# Tuning an antibody against a DjlA N-terminal domain protein

The target is a gammaproteobacterial protein containing a co-chaperone DjlA N-terminal domain, and the sequence used here may be just one domain of it. The site consists of several helical stretches and a short loop.

Target sequence: MFESLKHWLETLDKESQLFEHTDSEVIHVALASLLYHVISVDGIENNREKREFKLIMANEFHLSEQQIMTLYVYVKNLKSDLQSDLLTVNSYLKDNPNLRMTLMSKLNQLIGVDGVNNEELNIFYQAMKVIFPDVAKQLTDR

Starting antibody Fv: VH: EVTLKESGPALVKPTQTLTLTCTFSGFSSSFYDRQAGWIRQPPGKALEWLANIWYNDIKEYNPSLKNRLTISKDTSKNQVVLTMTNMDPVDTATYYCARIYAGSFDVWGQGTMVTVSS VL: DIQMTQSPSSLSASVGDRVTITCLASEDIDDDLAWYQQKPGKAPKLLIYAAYMLQSGVPSRFSGSGSGTDYTLTISSLQPEDFATYYCQQHYSDAPTFGGGTKVEIK

Predicted complex (target, then binder):
């Protein structure tokens, strides 16, 4: 399962922007909150994951470092749940499979390749179930 | 610019239930702005956190008071309500509501003094 | 419960003095710390959130620093309007707790 998922992730477009034509604070918060769930899944945050969070947010929304850190503090303390954040982000990608693929690519950028644990893989798989339910079913059946 | 105002009785008898209402005004249309907590302060003493309610209706209570507290919200009225059962003279305090922002309390109401006395 | 030990409990200082208030958490709170100012008869006012982020409208003479368990509020040049009680508060746990307060008196 992990090797099949990793191979699929390598085919995704990692450089495309998801939301280049929107400036909604709701999607800023929802994406940041989703990314925060990934970096905090085991209750331990590290500087590498924080740096990847900042890079994704800066690339996606053209936010300053100060704005990104304000958003990080905000979502760290938001009490949201993963499923709700996934549904919110997915609603902004509706009817655009290329943007959905780009979202999965950005999540892959955040997940550590040389330290990927089962908790991070489970979050990624839950994201696939919301974003690409048919693909998630196919990977589970293997 | 958000403002909050507490309302409720100034005097409560021992064993009665206290109901306090916090009314928001001037808030933005952001879905995430509708979250608040309650804090009390006995005369001359430190602040004590009571309860939080988050935008998604997650509720948290002070563990030492958990059996006595209920927090709820009515977004159609821009209100957050705290109910505290079995009031005792030691619960005499000023009660504040405050908006939660990034986990902190960034906007406070003016407070309402509640005296618990026979 | 995470205990917040705030020191000193009171202090007296002159206008223009540098004032330092410390807050010690019983465990690492990952910068989930706020500082509040409360004047007599008034509600608390947020000064600093996330250990070092200055709240909008708060004078730049206020600053927060520290990490882990040890946090500090600094007033670089004390003004007459800074007479107040100051509280720290952690929100790392699901049960936020306040420090005991530091009463600052202008001498």
């Amino acid at each position: 399962m992990f090797e099949s998922l990793k191979h699929w992730l390598e085919t995704l477009d990692k450089e495309s922007q998801l939301f280049e034509h929107t400036d909604s604070e709701v999607i800023h918060v929802a994406l940041a909150s989703l990314l925060y769930h990934v970096i905090s899944v085991d209750g331990i945050e590290n500087n590498r994951e924080k740096r990847e969070f900042k890079l994704i947010m800066a690339n996606e929304f053209h936010l300053s470092e100060q704005q990104i850190m304000t958003l990080y503090v905000y979502v760290k303390n938001l009490k949201s749940d993963l499923q709700s954040d996934l549904l919110t982000v997915n609603s902004y990608l509706k009817d655009n499979p290329n943007l959905r693929m780009t979202l999965m690519s950005k999540l892959n950028q955040l997940i550590g390749v040389d330290g990927v644990n089962n908790e991070e893989l489970n979050i990624f798989y839950q994201a696939m179930k919301v974003i690409f339910p048919d693909v998630a079913k196919q990977l589970t059946d293997r | 610019e958000v403002t909050l105002k507490e309302s409720g009785p100034a005097l409560v008898k021992p064993t009665q239930t206290l109901t306090l209402t916090c009314t928001f005004s001037g808030f933005s249309s952001s879905f995430y702005d509708r979250q608040a907590g309650w804090i009390r302060q006995p005369p001359g003493k430190a602040l004590e956190w009571l309860a939080n309610i988050w935008y998604n209706d997650i509720k948290e209570y002070n563990p030492s008071l958990k059996n006595r507290l209920t927090i709820s919200k009515d977004t159609s009225k821009n209100q957050v309500v705290l109910t505290m059962t079995n009031m005792d003279p030691v619960d005499t305090a000023t009660y504040y509501c405050a908006r939660i922002y990034a986990g902190s309390f960034d906007v406070w109401g003016q407070g309402t003094m509640v005296t618990v006395s026979s | 419960d995470i205990q917040m030990t705030q020191s000193p409990s009171s202090l007296s200082a002159s206008v223009g003095d540098r004032v330092t208030i410390t807050c010690l958490a019983s465990e690492d709170i990952d910068d989930d710390l706020a500082w509040y100012q409360q004047k007599p008869g008034k509600a608390p006012k947020l000064l600093i959130y996330a250990a070092y982020m200055l709240q909008s409208g708060v004078p730049s003479r206020f600053s927060g620093s520290g990490s882990g368990t040890d946090y500090t509020l600094t007033i670089s040049s004390l003004q007459p309007e800074d007479f107040a009680t100051y509280y720290c508060q952690q929100h790392y746990s699901d049960a936020p707790t306040f420090g005991g307060g530091t009463k600052v008196e202008i001498k």

Residues are numbered sequentially along each chain, and the antibody's are marked heavy or light. On the target, the helical part of the site includes E25, V26, V29, V73, Y74, K76 and N77, while the loop holds L78, K79 and S80.

All structures and outcomes here are computed predictions, so real binding may differ. Each step mutates the current lead, the best design so far, and is compared with it.

## 1. Light D94->S

Light D94, in CDR-L3, forms a salt bridge with target K79. What happens when a neutral serine takes its place?

Result: The variant is predicted to bind more weakly, and the starting design remains the lead. Its position on the target is uncertain, but losing the attraction to the lysine is a plausible cause.

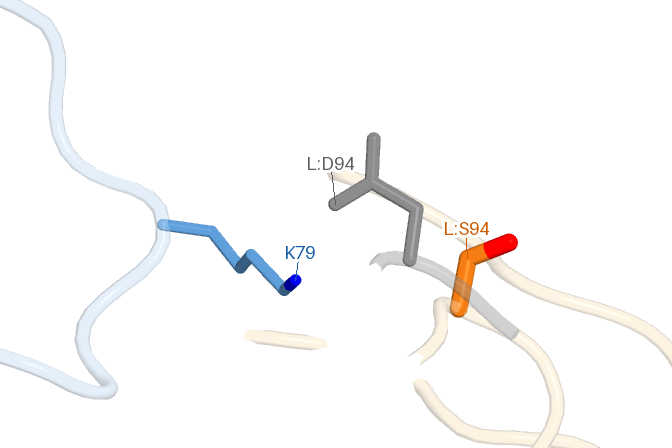
Light D94->S near target K79, with the old side chain in gray, the new one in orange and the target in blue. Throughout, dashed lines are the polar contacts of just the one model drawn; some don't hold up in repeat predictions, and the text doesn't count them.

## 2. Light Y49->E

Light Y49 is a framework residue that rests against target V73. How does glutamate fare here?

Result: Predicted affinity is lower, so the tyrosine stays. No reliable picture of the new contacts emerges. A charged carboxylate is probably a poorer neighbor for a nonpolar valine than an aromatic ring is.

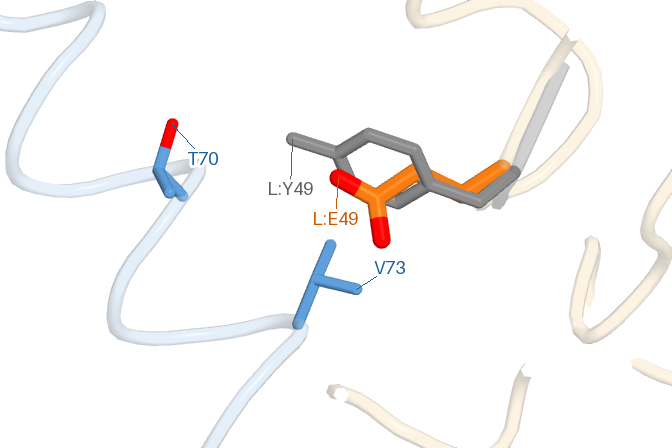
Light Y49->E, overlaid on the earlier design's pose, with target T70 and V73.

## 3. Light Y49->R

Arginine is longer than glutamate and carries the opposite charge. Can it replace light Y49 against target V73?

Result: This variant is expected to be a much weaker binder and is dropped. Its contacts are again uncertain. Since both charges do worse than tyrosine, the position seems to prefer a broad, uncharged surface.

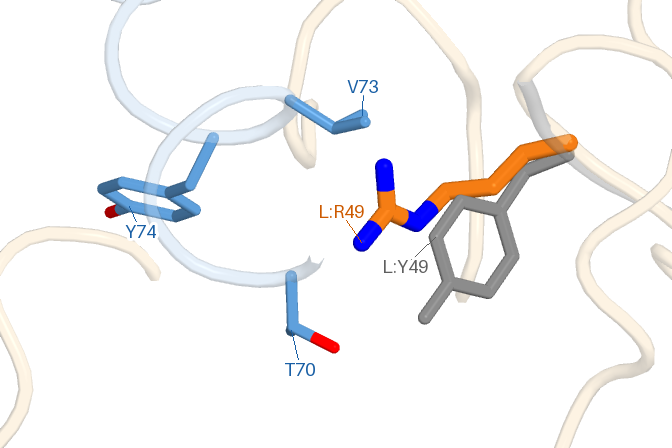
Light Y49->R, overlaid on the earlier design's pose, with target T70, V73 and Y74.

## 4. Heavy Y55->V

In CDR-H2, heavy Y55 lies against L78 and S80 of the target loop. What does a small, branched valine do there?

Result: The mutation is predicted to be very harmful and is not kept. The variant cannot be placed with confidence, but valine may simply be too short to cover the loop as tyrosine does.

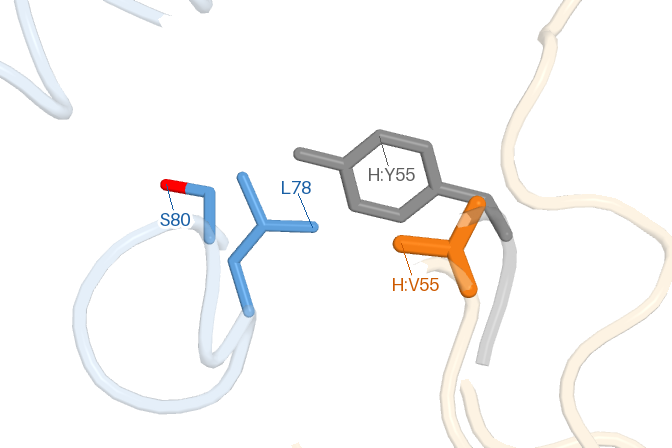
Heavy Y55->V beside target L78 and S80.

## 5. Heavy Y55->V + light D32->Y

Heavy Y55 touches target L78 and S80, while light D32, in CDR-L1, makes a salt bridge with target K76. What if the first becomes valine and the second tyrosine?

Result: Predicted affinity is far lower, and the lead is unchanged. There is no dependable structure to inspect. The valine alone already carries a large penalty, so the effect of light D32->Y cannot be separated out.

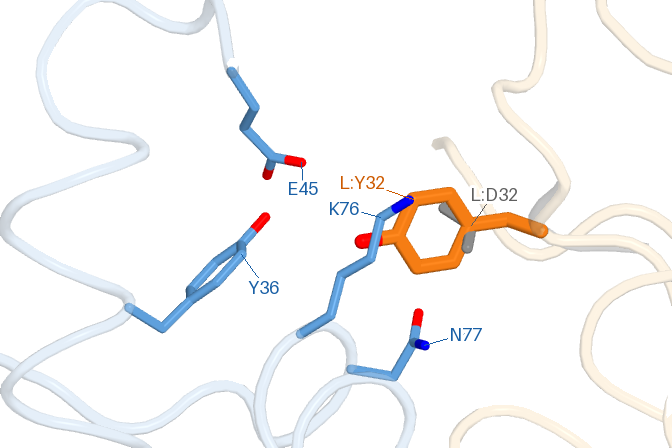
Light D32->Y, overlaid on the earlier design's pose, with target Y36, E45, K76 and N77.

## 6. Light D32->G

Glycine has no side chain and allows more backbone motion. How does it compare with light D32, the partner of target K76?

Result: The design is predicted to bind much more weakly, so the aspartate remains. Although the new arrangement is unclear, glycine cannot form the salt bridge, and it may also loosen CDR-L1.

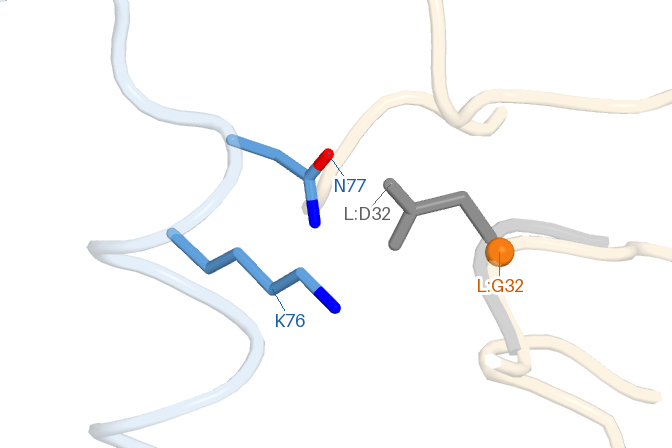
Light D32->G, overlaid on the earlier design's pose, with target K76 and N77.

## 7. Heavy G103->H

Heavy G103, in CDR-H3, only grazes target N77. What comes of adding a histidine side chain?

Result: A much weaker binder is expected, and the starting design still leads. The histidine's contacts cannot be assigned reliably. There may be no room for a ring, or the loop may need a backbone shape that glycine adopts easily.

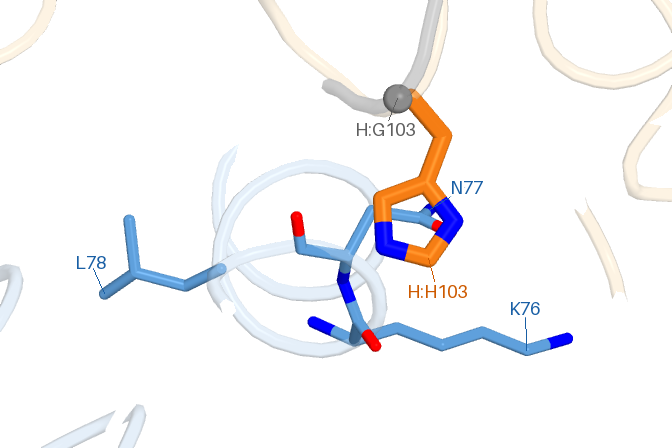
Heavy G103->H, overlaid on the earlier design's pose, with target K76, N77 and L78.

## 8. Heavy S30->N

Heavy S30, in CDR-H1, has no consistent contact with the target. Does the somewhat longer asparagine change anything?

Result: The variant is predicted to bind more tightly and becomes the current lead. Heavy N30 now touches target E25 and V26, and nearby heavy D33 gains a hydrogen bond to target Y74. The extra reach probably lets this position extend the interface.

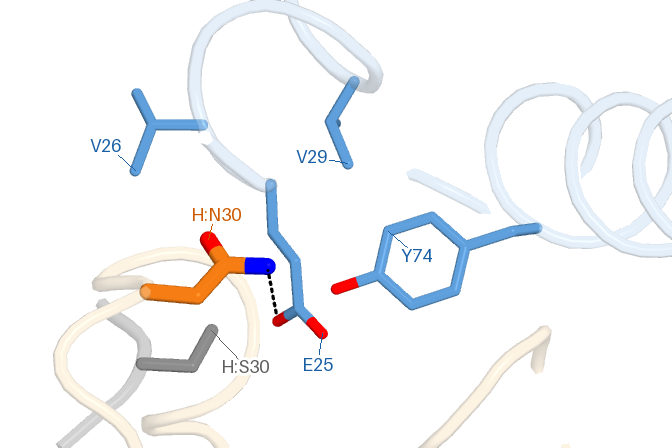
Heavy S30->N with target E25, V26, V29 and Y74.

## 9. Heavy W54->Y

In the current lead, heavy W54 of CDR-H2 leans on target K79. How does a smaller aromatic side chain compare?

Result: Predicted affinity is higher, and the mutation is carried forward with heavy N30. The tyrosine still lies against target K79, while the salt bridge from light D94 to that lysine disappears. These contacts do not explain the gain. They also caution against treating the salt bridge from step 1 as indispensable.

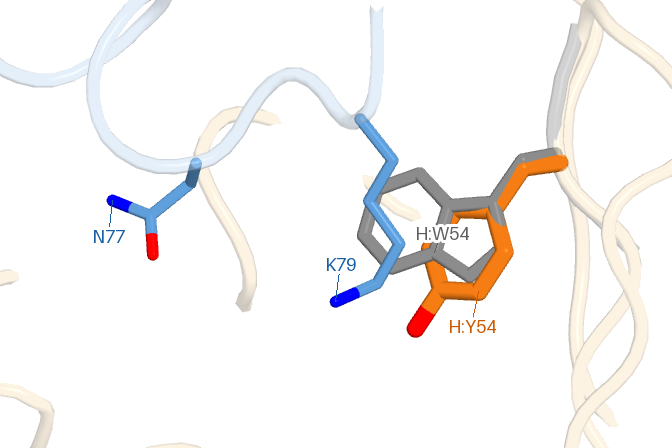
Heavy W54->Y beside target N77 and K79.

## 10. Heavy I58->K + light H91->N

Heavy I58, in CDR-H2, sits against target K79, and light H91, in CDR-L3, hydrogen bonds to target N77. What follows when they become lysine and asparagine?

Result: The pair is predicted to be very harmful and is discarded. Both new residues keep the old contacts, light M53 meets target M69, and light D94 regains its salt bridge. However, the backbone hydrogen bond from heavy A102 to target N77 is lost. That loss could be responsible, as could placing a positive charge beside target K79.

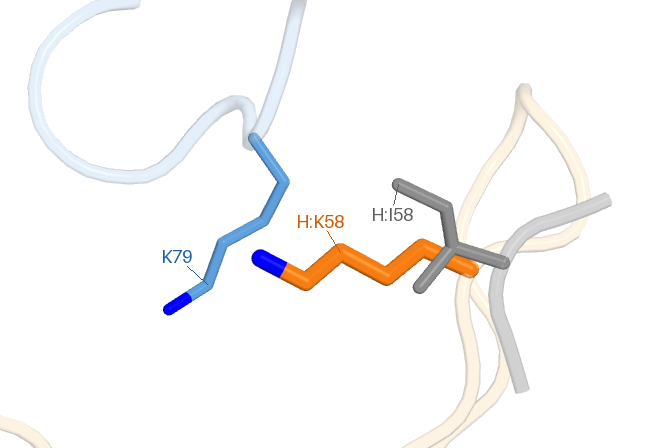
Heavy I58->K next to target K79.

## 11. Light H91->N + light S93->T

Light H91 bonds to target N77, whereas light S93 makes no lasting contact. How does the same asparagine do when paired with threonine at light 93?

Result: This design is predicted to bind far more weakly, so the lead from step 9 stands. Light N91 keeps the hydrogen bond, and light T93 still has no regular partner. New hydrogen bonds join heavy N30 to target E25 and light Y49 to target T70, yet heavy A102 again loses its backbone bond to target N77.

Light H91->N is the common factor in steps 10 and 11, and it may disturb the geometry around target N77. Without a variant carrying it alone, that remains a suspicion.

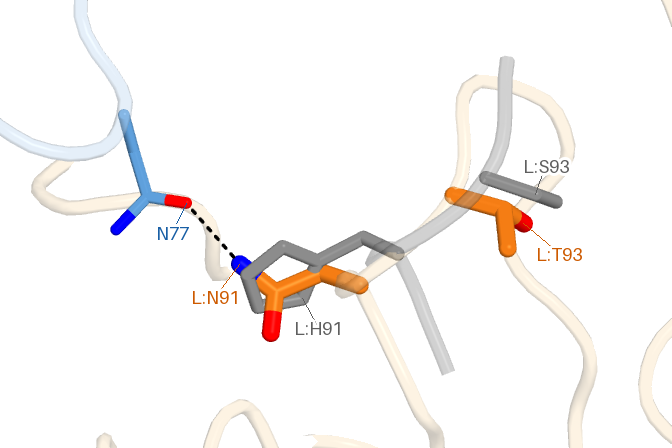
Light H91->N + light S93->T with target N77.

## 12. Heavy Y55->W

Heavy Y55 covers target L78 and S80. What does the larger ring system of tryptophan do in its place?

Result: Predicted affinity is lower, and tyrosine is retained. Tryptophan touches both residues and adds a hydrogen bond to the backbone of target L78, while heavy N30 gains one to target E25. The contacts therefore do not account for the decline. Together with step 4, it suggests that tyrosine's size and shape suit this spot.

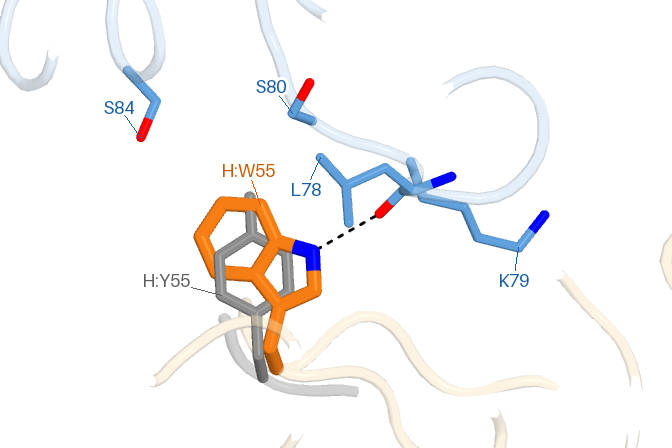
Heavy Y55->W with target L78, K79, S80 and S84.

## 13. Heavy D33->F + light Q55->H

Heavy D33, in CDR-H1, hydrogen bonds to target Y74 and lies near the similarly charged target E25. Light Q55, in CDR-L2, has no stable contact. What is the effect of phenylalanine at the first position and histidine at the second?

Result: The variant is expected to be a stronger binder, and both mutations enter the current lead. Heavy F33 nestles against target V29 and Y74, while light H55 has no consistent partner. Heavy N30 gains a hydrogen bond to the backbone of target E25 and contact with target V26. Heavy Y32 gives up its packing against target Y74 and picks up target A30.

Replacing charge repulsion with nonpolar contact is the likeliest explanation, although neither mutation is tested separately.

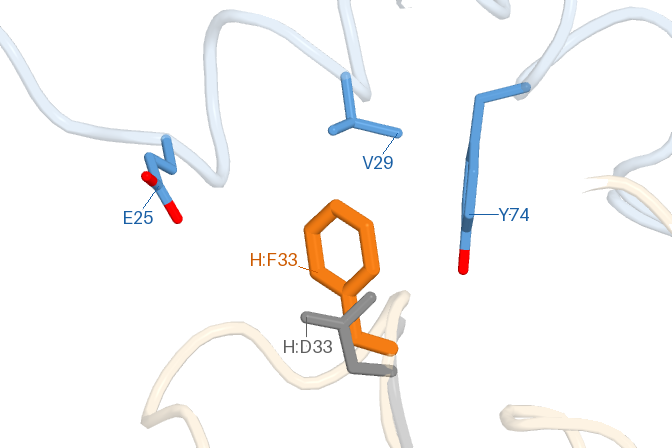
Heavy D33->F with target E25, V29 and Y74.

## 14. Heavy Y32->I

Heavy Y32, in CDR-H1, contacts target V26, V29, A30 and L78. It also makes a hydrogen bond to target D85 and a backbone hydrogen bond to target Y74. How does isoleucine fare in this largely nonpolar setting?

Result: The design is predicted to bind much more weakly and is set aside. Heavy I32 holds no steady contact. Heavy N30 also loses its backbone bond to target E25 and its contact with target V26, and heavy Q35 loses a hydrogen bond to target Y74. The tyrosine appears to anchor CDR-H1 in a way that a shorter nonpolar side chain cannot.

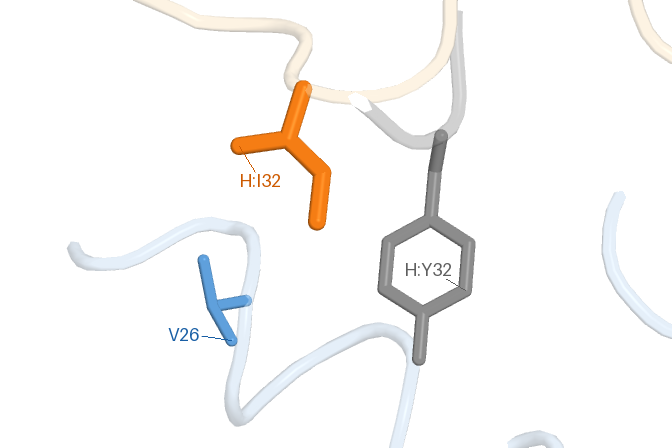
Heavy Y32->I near target V26, with the old binder overlaid on the new pose.

## The resulting design

The best design is the lead from step 13, carrying heavy S30->N + heavy D33->F + heavy W54->Y + light Q55->H. Its predicted affinity is far higher than that of the start. Its interface is modelled with confidence and again includes the salt bridge from light D94 to target K79.

Final sequences: VH: EVTLKESGPALVKPTQTLTLTCTFSGFSSNFYFRQAGWIRQPPGKALEWLANIYYNDIKEYNPSLKNRLTISKDTSKNQVVLTMTNMDPVDTATYYCARIYAGSFDVWGQGTMVTVSS VL: DIQMTQSPSSLSASVGDRVTITCLASEDIDDDLAWYQQKPGKAPKLLIYAAYMLHSGVPSRFSGSGSGTDYTLTISSLQPEDFATYYCQQHYSDAPTFGGGTKVEIK

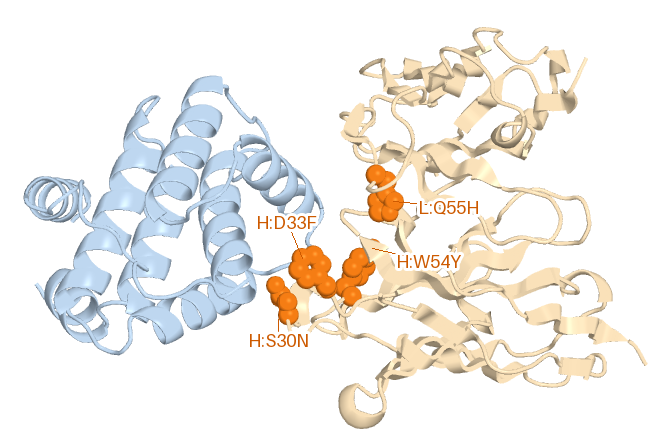
The whole final complex, with the target in pale blue, the binder in pale orange and side chains that differ from the start as orange spheres.

## What this target wants from a binder

At the nonpolar patch formed by target V26, V29, A30, Y74 and L78, the predictions favor aromatic side chains. Heavy Y32 is the apparent anchor, with asparagine preferred to serine at heavy 30 and phenylalanine probably preferred to aspartate at heavy 33. Along the target loop, tyrosine is favored over tryptophan at heavy 54 and 55, and over valine at heavy 55.

The target's lysines take acidic partners in the model: light D30 and D32 for K76, and heavy E60 and light D94 for K79. Between them, target N77 is held by light H91 and the backbone of heavy A102, an arrangement that seems worth preserving.

The predictions argue against a charge at light 49 beside target V73, removal of the acids at light 32 or 94, and histidine in place of heavy G103. Less certainly, they disfavor lysine at heavy 58 and asparagine at light 91. Added contacts alone do not ensure higher predicted affinity, so check what each mutation does to its neighbors as well.